# An antibody Fv against a Dothideomycetes DUF427 protein

The target, a DUF427-domain-containing protein: MPIATALVNGHIVASTTTPETVDGNLYFPPSSLTKSYFTPTDTKTHCPYKGDASYYTITTNNTEVKDAAWYYPEPRAGFEKIKGYVAFYKGKAGVEVKNE

The starting Fv: VH: EVQLVESGGGLVQPKGSLKLSCAASGFTFSDSNMNWVRQAPGKGLEWVARINNKLQGSVTYYADSVKDRFTISRDDSQSMLYLQMNNLKTEDTAMYYCVRYYGDYWGQGTSVTVSS VL: DIQMTQSPASLSASVGETVTITCRASGNVKGELAWFQQKQGKSPQLLVYNAKYLFDGVPSRFSGSGSGTQYSLKINSLQPEDFGSYYCQHSYLILRTFGGGTKLEIK

This is the structural model for those sequences.
């Protein structure tokens, strides 16, 4: 049974056996987050399919990765399964996502 | 109004190189995942490459048929998408489309012909 | 890789008829499938995303359905502007595989 894990600068910030997959990205349930690492930001982006994304900055041991994760609080029709679920930027330094 | 305008196509010999450009306007370009899709004459659509948006790290992905020969890139300050095509083959002959996301907007295309 | 097999490759129909085009995936794409229309000499246009949801401005005579590996696009009461080519595309994984296309011609 694989466990999806998100790490930021070596710290596990989310872990679940029930992720969702959309467009090749793992989306973590809100309950799987270690929320003390996460700070919402004012950053927004728009996807014409999924809707408006909101972002978190992740801070671990005084090190900050700005806008390191995104989520859709009110996704468009067809994406209800990821409402509030969190995906992580694998391309940012220090951010790692695995499903093992 | 969203606009995607491709340029840089033309006639090129096999093993040659060509760089395509796509000028974007009418939306926040840095927010968008961008793609190149091609269509050989009389054939269907073939996805070529994708580059993620700035906040998703501008990570790139390629079809196996173009991997190691083509490079997708973006310049968010100028709202430009690029496709560098090296070691071109006759099977690369196609209309090349600049495509936002999964295809909610497509450019008009730029034609590439690889022929001796 | 997930391959998309689209059928039929071509189809002749009259205005007012109802037609169905199918797309079969070699693996489960979990509903992440789009349909595109390409009129002769034009760029493709999005019709349906996530298997069954109409994109903005698409007439209600178009409908998508399906799940798993089997998907369909249905066009009720064909209009003259509906003739052209139709493509399915999955977006489940990073790769973006199109079906081979269906050319819809006037009978």
């Amino acid at each position: 049974m694989p466990i999806a894990t998100a790490l930021v600068n070596g710290h596990i910030v989310a872990s679940t056996t029930t992720p969702e997959t959309v467009d090749g990205n793992l989306y973590f349930p809100p309950s799987s987050l270690t929320k003390s690492y996460f700070t919402p930001t004012d950053t927004k982006t728009h996807c014409p399919y999924k809707g408006d994304a909101s972002y978190y900055t992740i801070t671990t041991n005084n090190t900050e990765v700005k806008d390191a994760a995104w989520y859709y609080p009110e996704p468009r029709a067809g994406f209800e399964k990821i409402k509030g679920y969190v995906a992580f930027y694998k391309g940012k330094a220090g951010v790692e996502v695995k499903n093992e | 109004e969203v606009q995607l305008v491709e340029s840089g196509g033309g006639l090129v010999q096999p093993k040659g190189s060509l760089k395509l450009s796509c000028a974007a306007s009418g939306f926040t370009f840095s927010d968008s995942n961008m793609n190149w899709v091609r269509q050989a004459p009389g054939k269907g659509l073939e996805w070529v490459a994708r580059i993620n948006n700035k906040l998703q790290g501008s990570v790139t992905y390629y079809a196996d048929s173009v991997k190691d020969r083509f490079t997708i890139s973006r310049d968010d300050s100028q709202s430009m998408l690029y496709l560098q095509m090296n070691n071109l083959k006759t099977e690369d002959t196609a209309m090349y489309y600049c495509v936002r996301y999964y295809g909610d907007y497509w450019g008009q295309g730029t034609s590439v012909t690889v022929s001796s | 890789d997930i391959q998309m097999t689209q059928s039929p490759a071509s189809l002749s129909a009259s205005v007012g008829e109802t037609v169905t085009i199918t797309c079969r995936a070699s693996g489960n794409v979990k509903g992440e499938l789009a349909w595109f229309q390409q009129k002769q000499g034009k760029s493709p246009q999005l019709l349906v995303y996530n298997a069954k949801y109409l994109f903005d401005g698409v007439p209600s005579r178009f409908s998508g359905s399906g799940s798993g590996t089997q998907y369909s696009l249905k066009i009720n009461s064909l209009q003259p502007e509906d003739f052209g080519s139709y493509y399915c595309q999955h977006s489940y994984l990073i790769l973006r595989t199109f079906g081979g296309g269906t050319k819809l011609e006037i009978k």

Numbering is sequential along each chain, not an antibody scheme, and binder residues are labelled heavy or light. The target site comprises loops around Asp23, Cys47 to Lys50, Ala77 to Lys81 and Lys90, with strand residues including Thr21, Thr45, Tyr55 and Trp70.

No binding was measured; all structures and outcomes are computed predictions. Each step mutates the template, meaning the best design so far. The starting Fv cannot be placed reliably on the target, so its contacts are unknown.

## The heavy loops and their light-chain neighbours

Step 1 combines heavy L55M/G103M, in CDR-H2 and CDR-H3, with light Y49V in the framework. With these mutations, the binder is predicted to hold the target less firmly. Its placement stays uncertain, leaving no contacts to explain why.

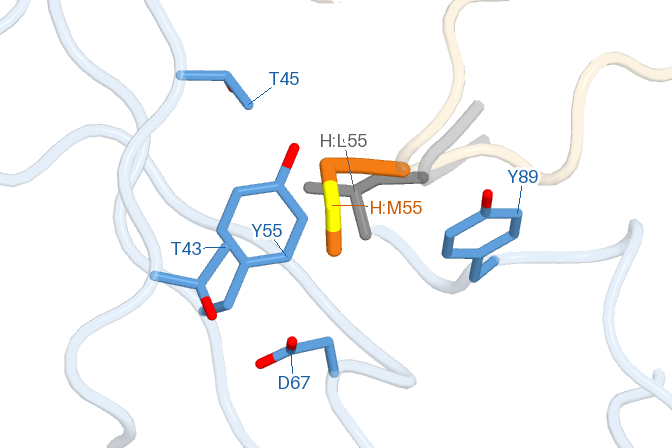
Heavy L55M near target Thr45, Tyr55 and Tyr89, with the old side chain gray, the new one orange and target residues blue. Dashes in these pictures mark polar contacts in a single prediction; the discussion ignores those that don't recur across predictions.

Step 2, light Y49F, removes only the hydroxyl of that framework tyrosine. The variant's modelled grip is looser than before, again without a dependable pose.

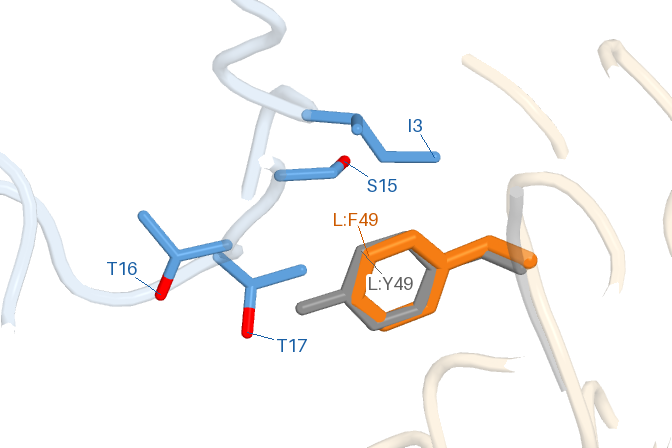
Light Y49F, with the old binder laid onto the new pose, near target Ile3, Ser15 and Thr16.

Step 3, heavy Y101S/Y102L/D104G, takes two rings and a charge out of CDR-H3. This appears to impair predicted binding. The complex remains ill defined, and the three effects cannot be separated.

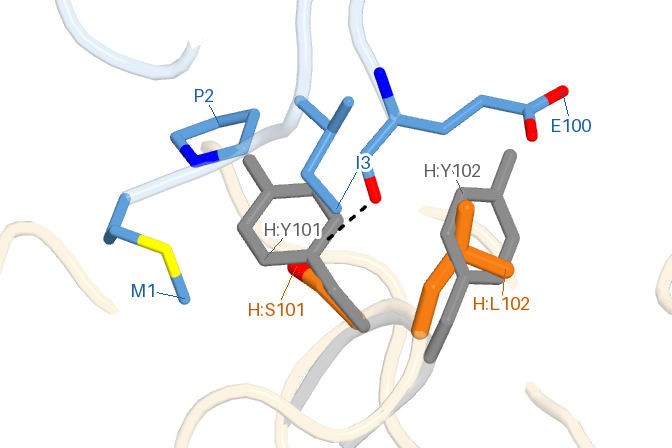
Heavy Y101S/Y102L, with the old binder laid onto the new pose, near target Met1, Pro2 and Ile3.

Step 4, light E32L/N50D/R96V, alters the charge of every light CDR. The binder is expected to hold the target less firmly, and still finds no definite orientation.

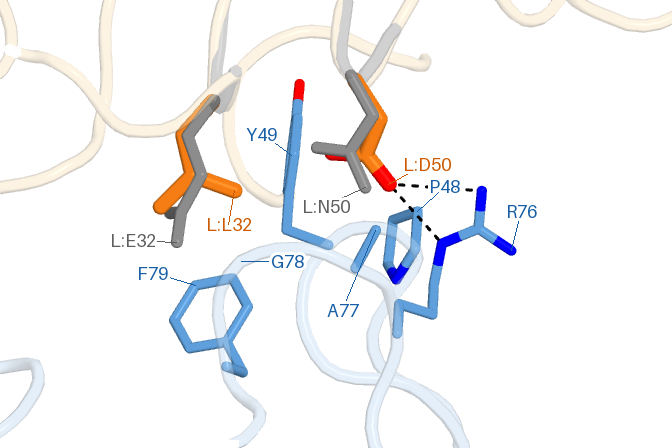
Light E32L/N50D, with the old binder laid onto the new pose, near target Tyr49, Arg76 and Phe79.

Step 5 joins heavy Q56D/Y101I, in CDR-H2 and CDR-H3, to light L93S in CDR-L3. The computed grip is looser than the template's, for reasons the uncertain structure cannot supply.

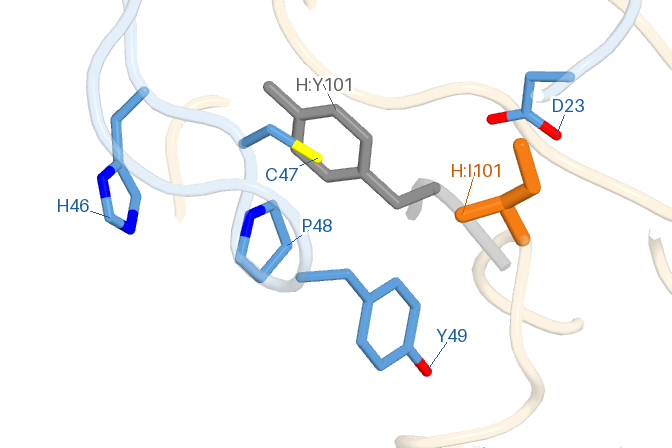
Heavy Y101I near target His46, Cys47, Pro48 and Tyr49.

Step 6, heavy N52Q/Y101W/Y102L, lengthens a CDR-H2 amide and replaces two CDR-H3 tyrosines. It appears to have essentially no effect on predicted binding. The pose stays unresolved, and the mutations are dropped.

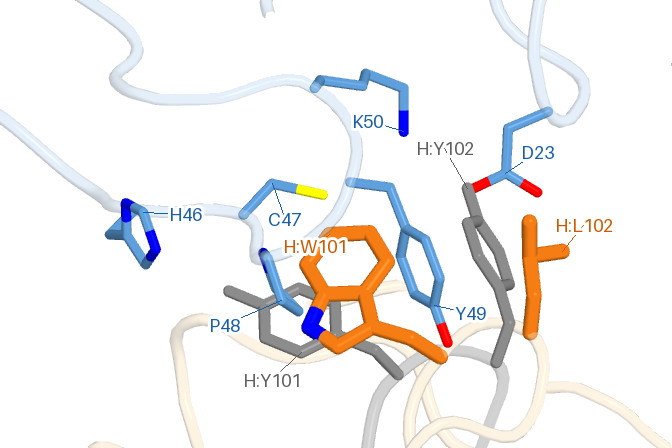
Heavy Y101W/Y102L near target Asp23, Pro48, Tyr49 and Lys50.

Step 7, heavy G103T, puts a branched side chain on a CDR-H3 glycine. With it, the modelled binder holds the target less firmly. The loop may need glycine's flexibility, which would also fit step 1, but there are no reliable contacts to judge by.

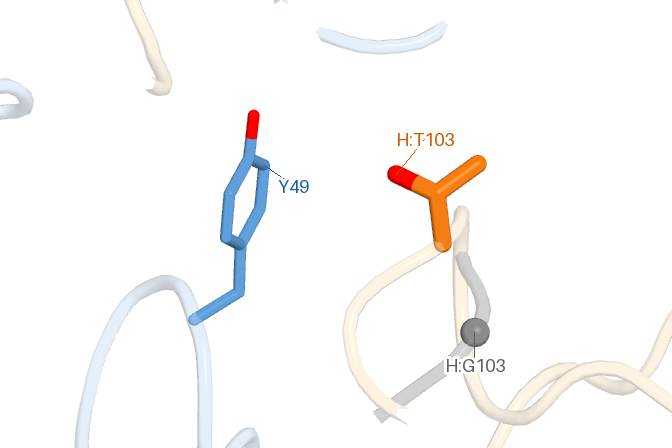
Heavy G103T beside target Tyr49.

## Around target Asp23 and Tyr49

Step 8, still on the starting Fv, pairs heavy R50W in CDR-H2 with light I94P in CDR-L3. The predicted grip is far tighter, and this variant becomes the template. The Fv now has a defined pose, in which heavy Trp50 lies against target Asp23 and light Pro94 makes no lasting contact. The broad indole may provide a seat for the target loop while proline stiffens CDR-L3, but neither mutation is tested alone.

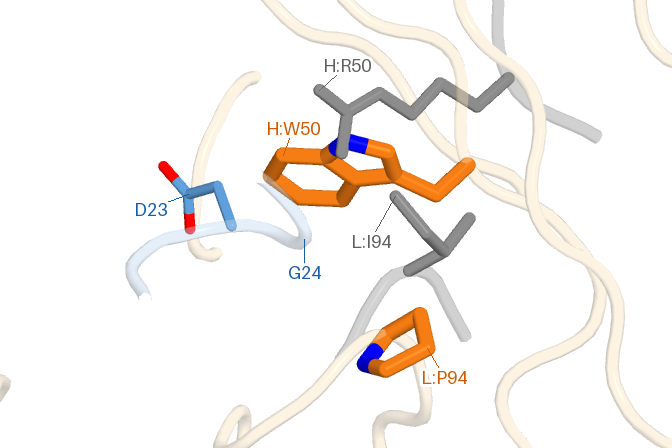
Heavy R50W and light I94P near target Asp23 and Gly24.

Step 9 is heavy Y101F. The template's tyrosine rests on target Cys47, Pro48 and Tyr49 and hydrogen-bonds to the backbone of target His46. The mutation appears to leave computed binding about the same and is not kept. Phenylalanine loses the bond but preserves the packing, suggesting that the ring matters more than the hydroxyl.

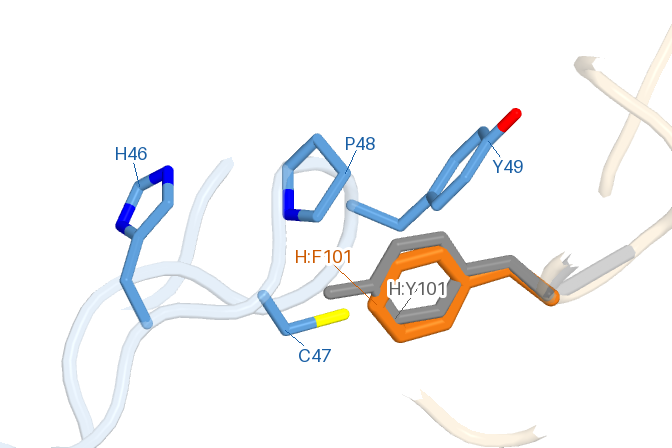
Heavy Y101F against target His46 through Tyr49.

Step 10 combines heavy N52T with light Y49D. The asparagine only grazes target Asp23 and Asn25, while the tyrosine sits against target Tyr49 and Phe79. With both replaced, the binder is predicted to hold the target far less firmly, and its pose becomes uncertain. A carboxylate among aromatic rings is a plausible cause, though the threonine may contribute.

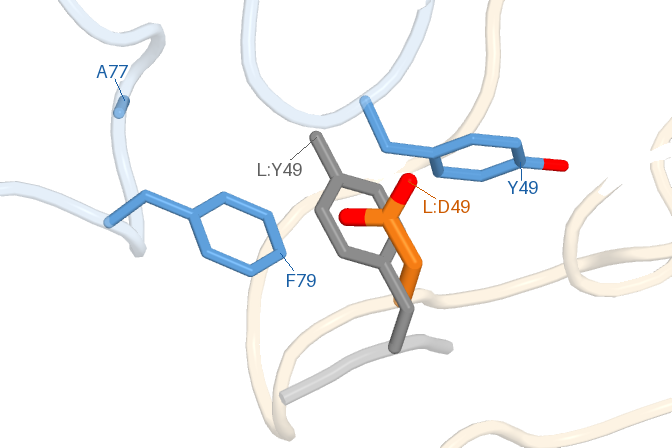
Light Y49D near target Tyr49, Ala77 and Phe79.

Step 11 isolates heavy Y102L. This tyrosine hydrogen-bonds to target Asp23 and Lys50 and packs against target Asp23, Tyr49 and Phe79. The variant's modelled grip is looser than before. Leucine reaches only target Tyr49, and hydrogen bonds also disappear between heavy Gln56 and target Tyr55, and between heavy Tyr61 and target Lys90. The phenol probably ties several target loops to the Fv, steadying the wider interface. Step 6 may have tolerated leucine because there was no settled interface to lose.

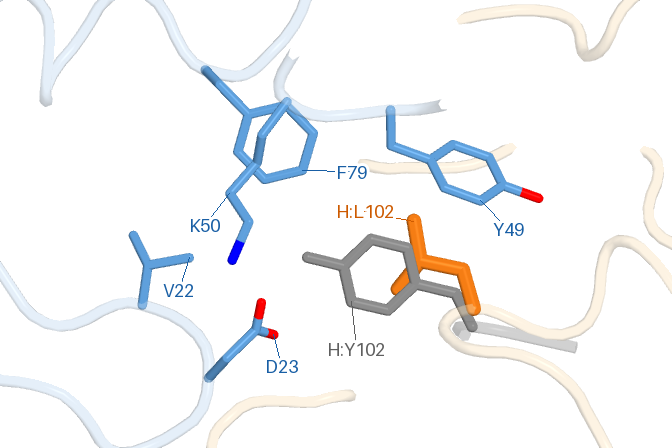
Heavy Y102L among target Asp23, Tyr49, Lys50 and Phe79.

## CDR-H1, CDR-H2 and the target strands

Step 12 is heavy N33R/Q56M. Heavy Asn33, in CDR-H1, brushes target Asp23 and Lys50; heavy Gln56 hydrogen-bonds to target Tyr55 and Tyr72 and leans on target Trp70. The pair appears to impair predicted binding severely, and no trustworthy pose survives. Methionine cannot replace the amide's bonds, and arginine may crowd or repel target Lys50; either could be responsible.

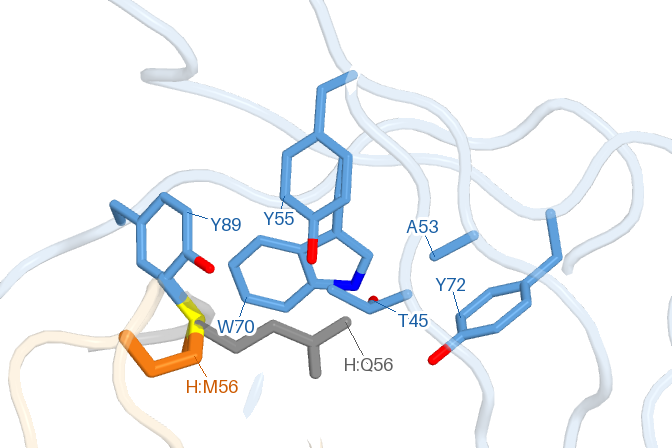
Heavy Q56M near target Tyr55, Trp70 and Tyr72.

Step 13, heavy N53M, changes a CDR-H2 asparagine with no consistent target contact. With methionine, the binder is expected to hold the target far more firmly, and this becomes the template. Heavy Met53 packs against target Thr45, probably because its longer, nonpolar side chain spans a gap that asparagine leaves open.

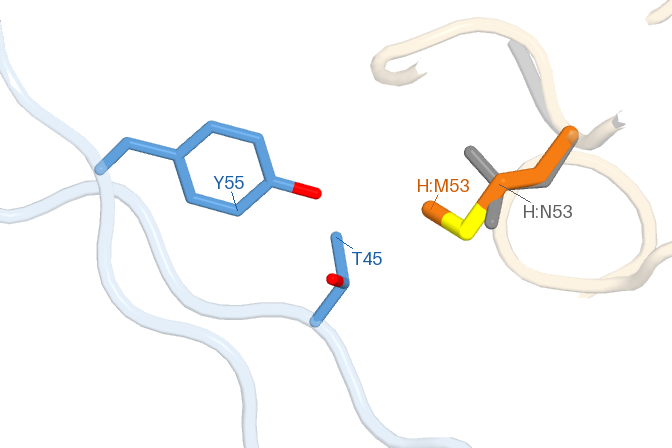
Heavy N53M beside target Thr45 and Tyr55.

## CDR-L3 and CDR-H3

Step 14, light L95Q, replaces a CDR-L3 leucine that makes no persistent contact with the target. The computed grip is looser, so leucine stays. Glutamine finds no steady partner either, and the contacts do not explain the loss.

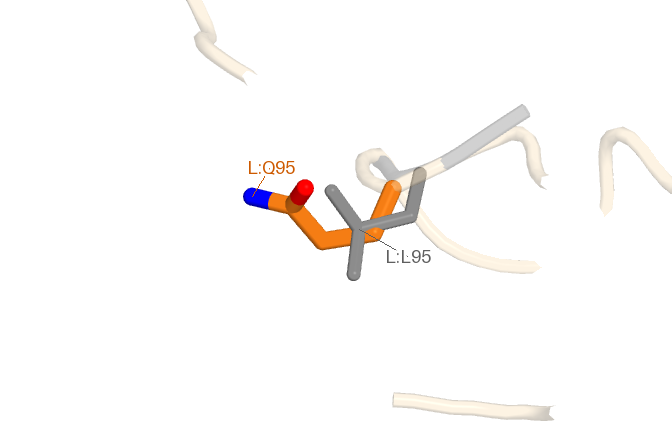
Light L95Q, with no target residue close enough to draw.

Step 15 combines heavy Y101F with light L93P/P94N. In this template heavy Tyr101 rests on target Cys47, Pro48 and Tyr49 without its earlier hydrogen bond, and neither light residue engages the target consistently. The combination appears to improve predicted binding and is carried forward. Heavy Phe101 keeps the same packing. Light Pro93 meets target Thr21 and forms a backbone-to-backbone hydrogen bond with target Gly24, which light Asn94 just skims. Since heavy Y101F was neutral in step 9, the gain probably comes from the light pair, perhaps with proline holding the backbone in position to bond.

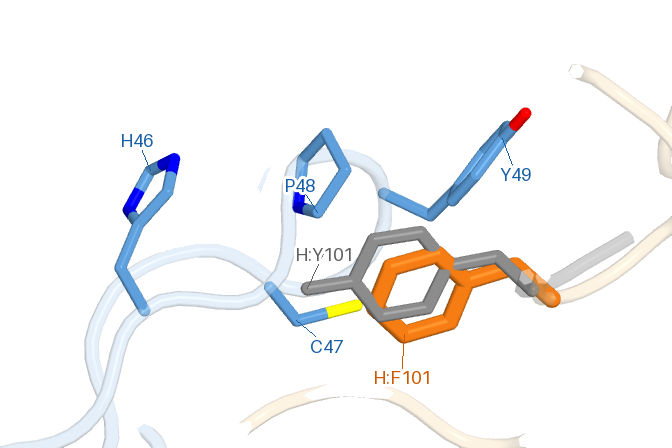
Heavy Y101F beside target Cys47, Pro48 and Tyr49.

## The whole interface

The best design comes from step 15 and carries heavy R50W/N53M/Y101F and light L93P/I94N relative to the start. Its interface is confidently modelled, and its predicted binding is far better than the starting Fv's.

The final Fv: VH: EVQLVESGGGLVQPKGSLKLSCAASGFTFSDSNMNWVRQAPGKGLEWVAWINMKLQGSVTYYADSVKDRFTISRDDSQSMLYLQMNNLKTEDTAMYYCVRFYGDYWGQGTSVTVSS VL: DIQMTQSPASLSASVGETVTITCRASGNVKGELAWFQQKQGKSPQLLVYNAKYLFDGVPSRFSGSGSGTQYSLKINSLQPEDFGSYYCQHSYPNLRTFGGGTKLEIK

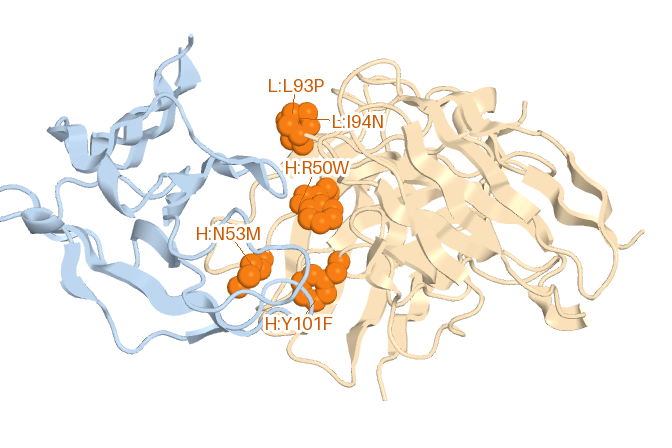
The final complex, with the target pale blue, the binder pale orange and side chains that differ from the start as orange spheres.

The predictions favor a largely aromatic enclosure for target Tyr49, built from heavy Phe101 and Tyr102 and light Leu46, Tyr49 and Phe55, with a hydrogen bond from heavy Asp104. Phenylalanine or tyrosine serves at heavy 101, whereas heavy 102 prefers tyrosine to leucine. Target Asp23 takes both packing and polar partners: heavy Trp50, heavy Tyr102 and a salt bridge from light Arg96.

Around that core, the favored design offers a long nonpolar side chain at heavy 53 for target Thr45, an amide at heavy 56 for target Tyr55 and Tyr72, proline at light 93 beside target Thr21 and Gly24, and light Glu32 to pair with target Lys81.

The predictions argue against leucine at heavy 102 and glutamine at light 95. On the less direct evidence of paired mutations, they also discourage an acid at light 49 with threonine at heavy 52, and arginine at heavy 33 with loss of the heavy 56 amide.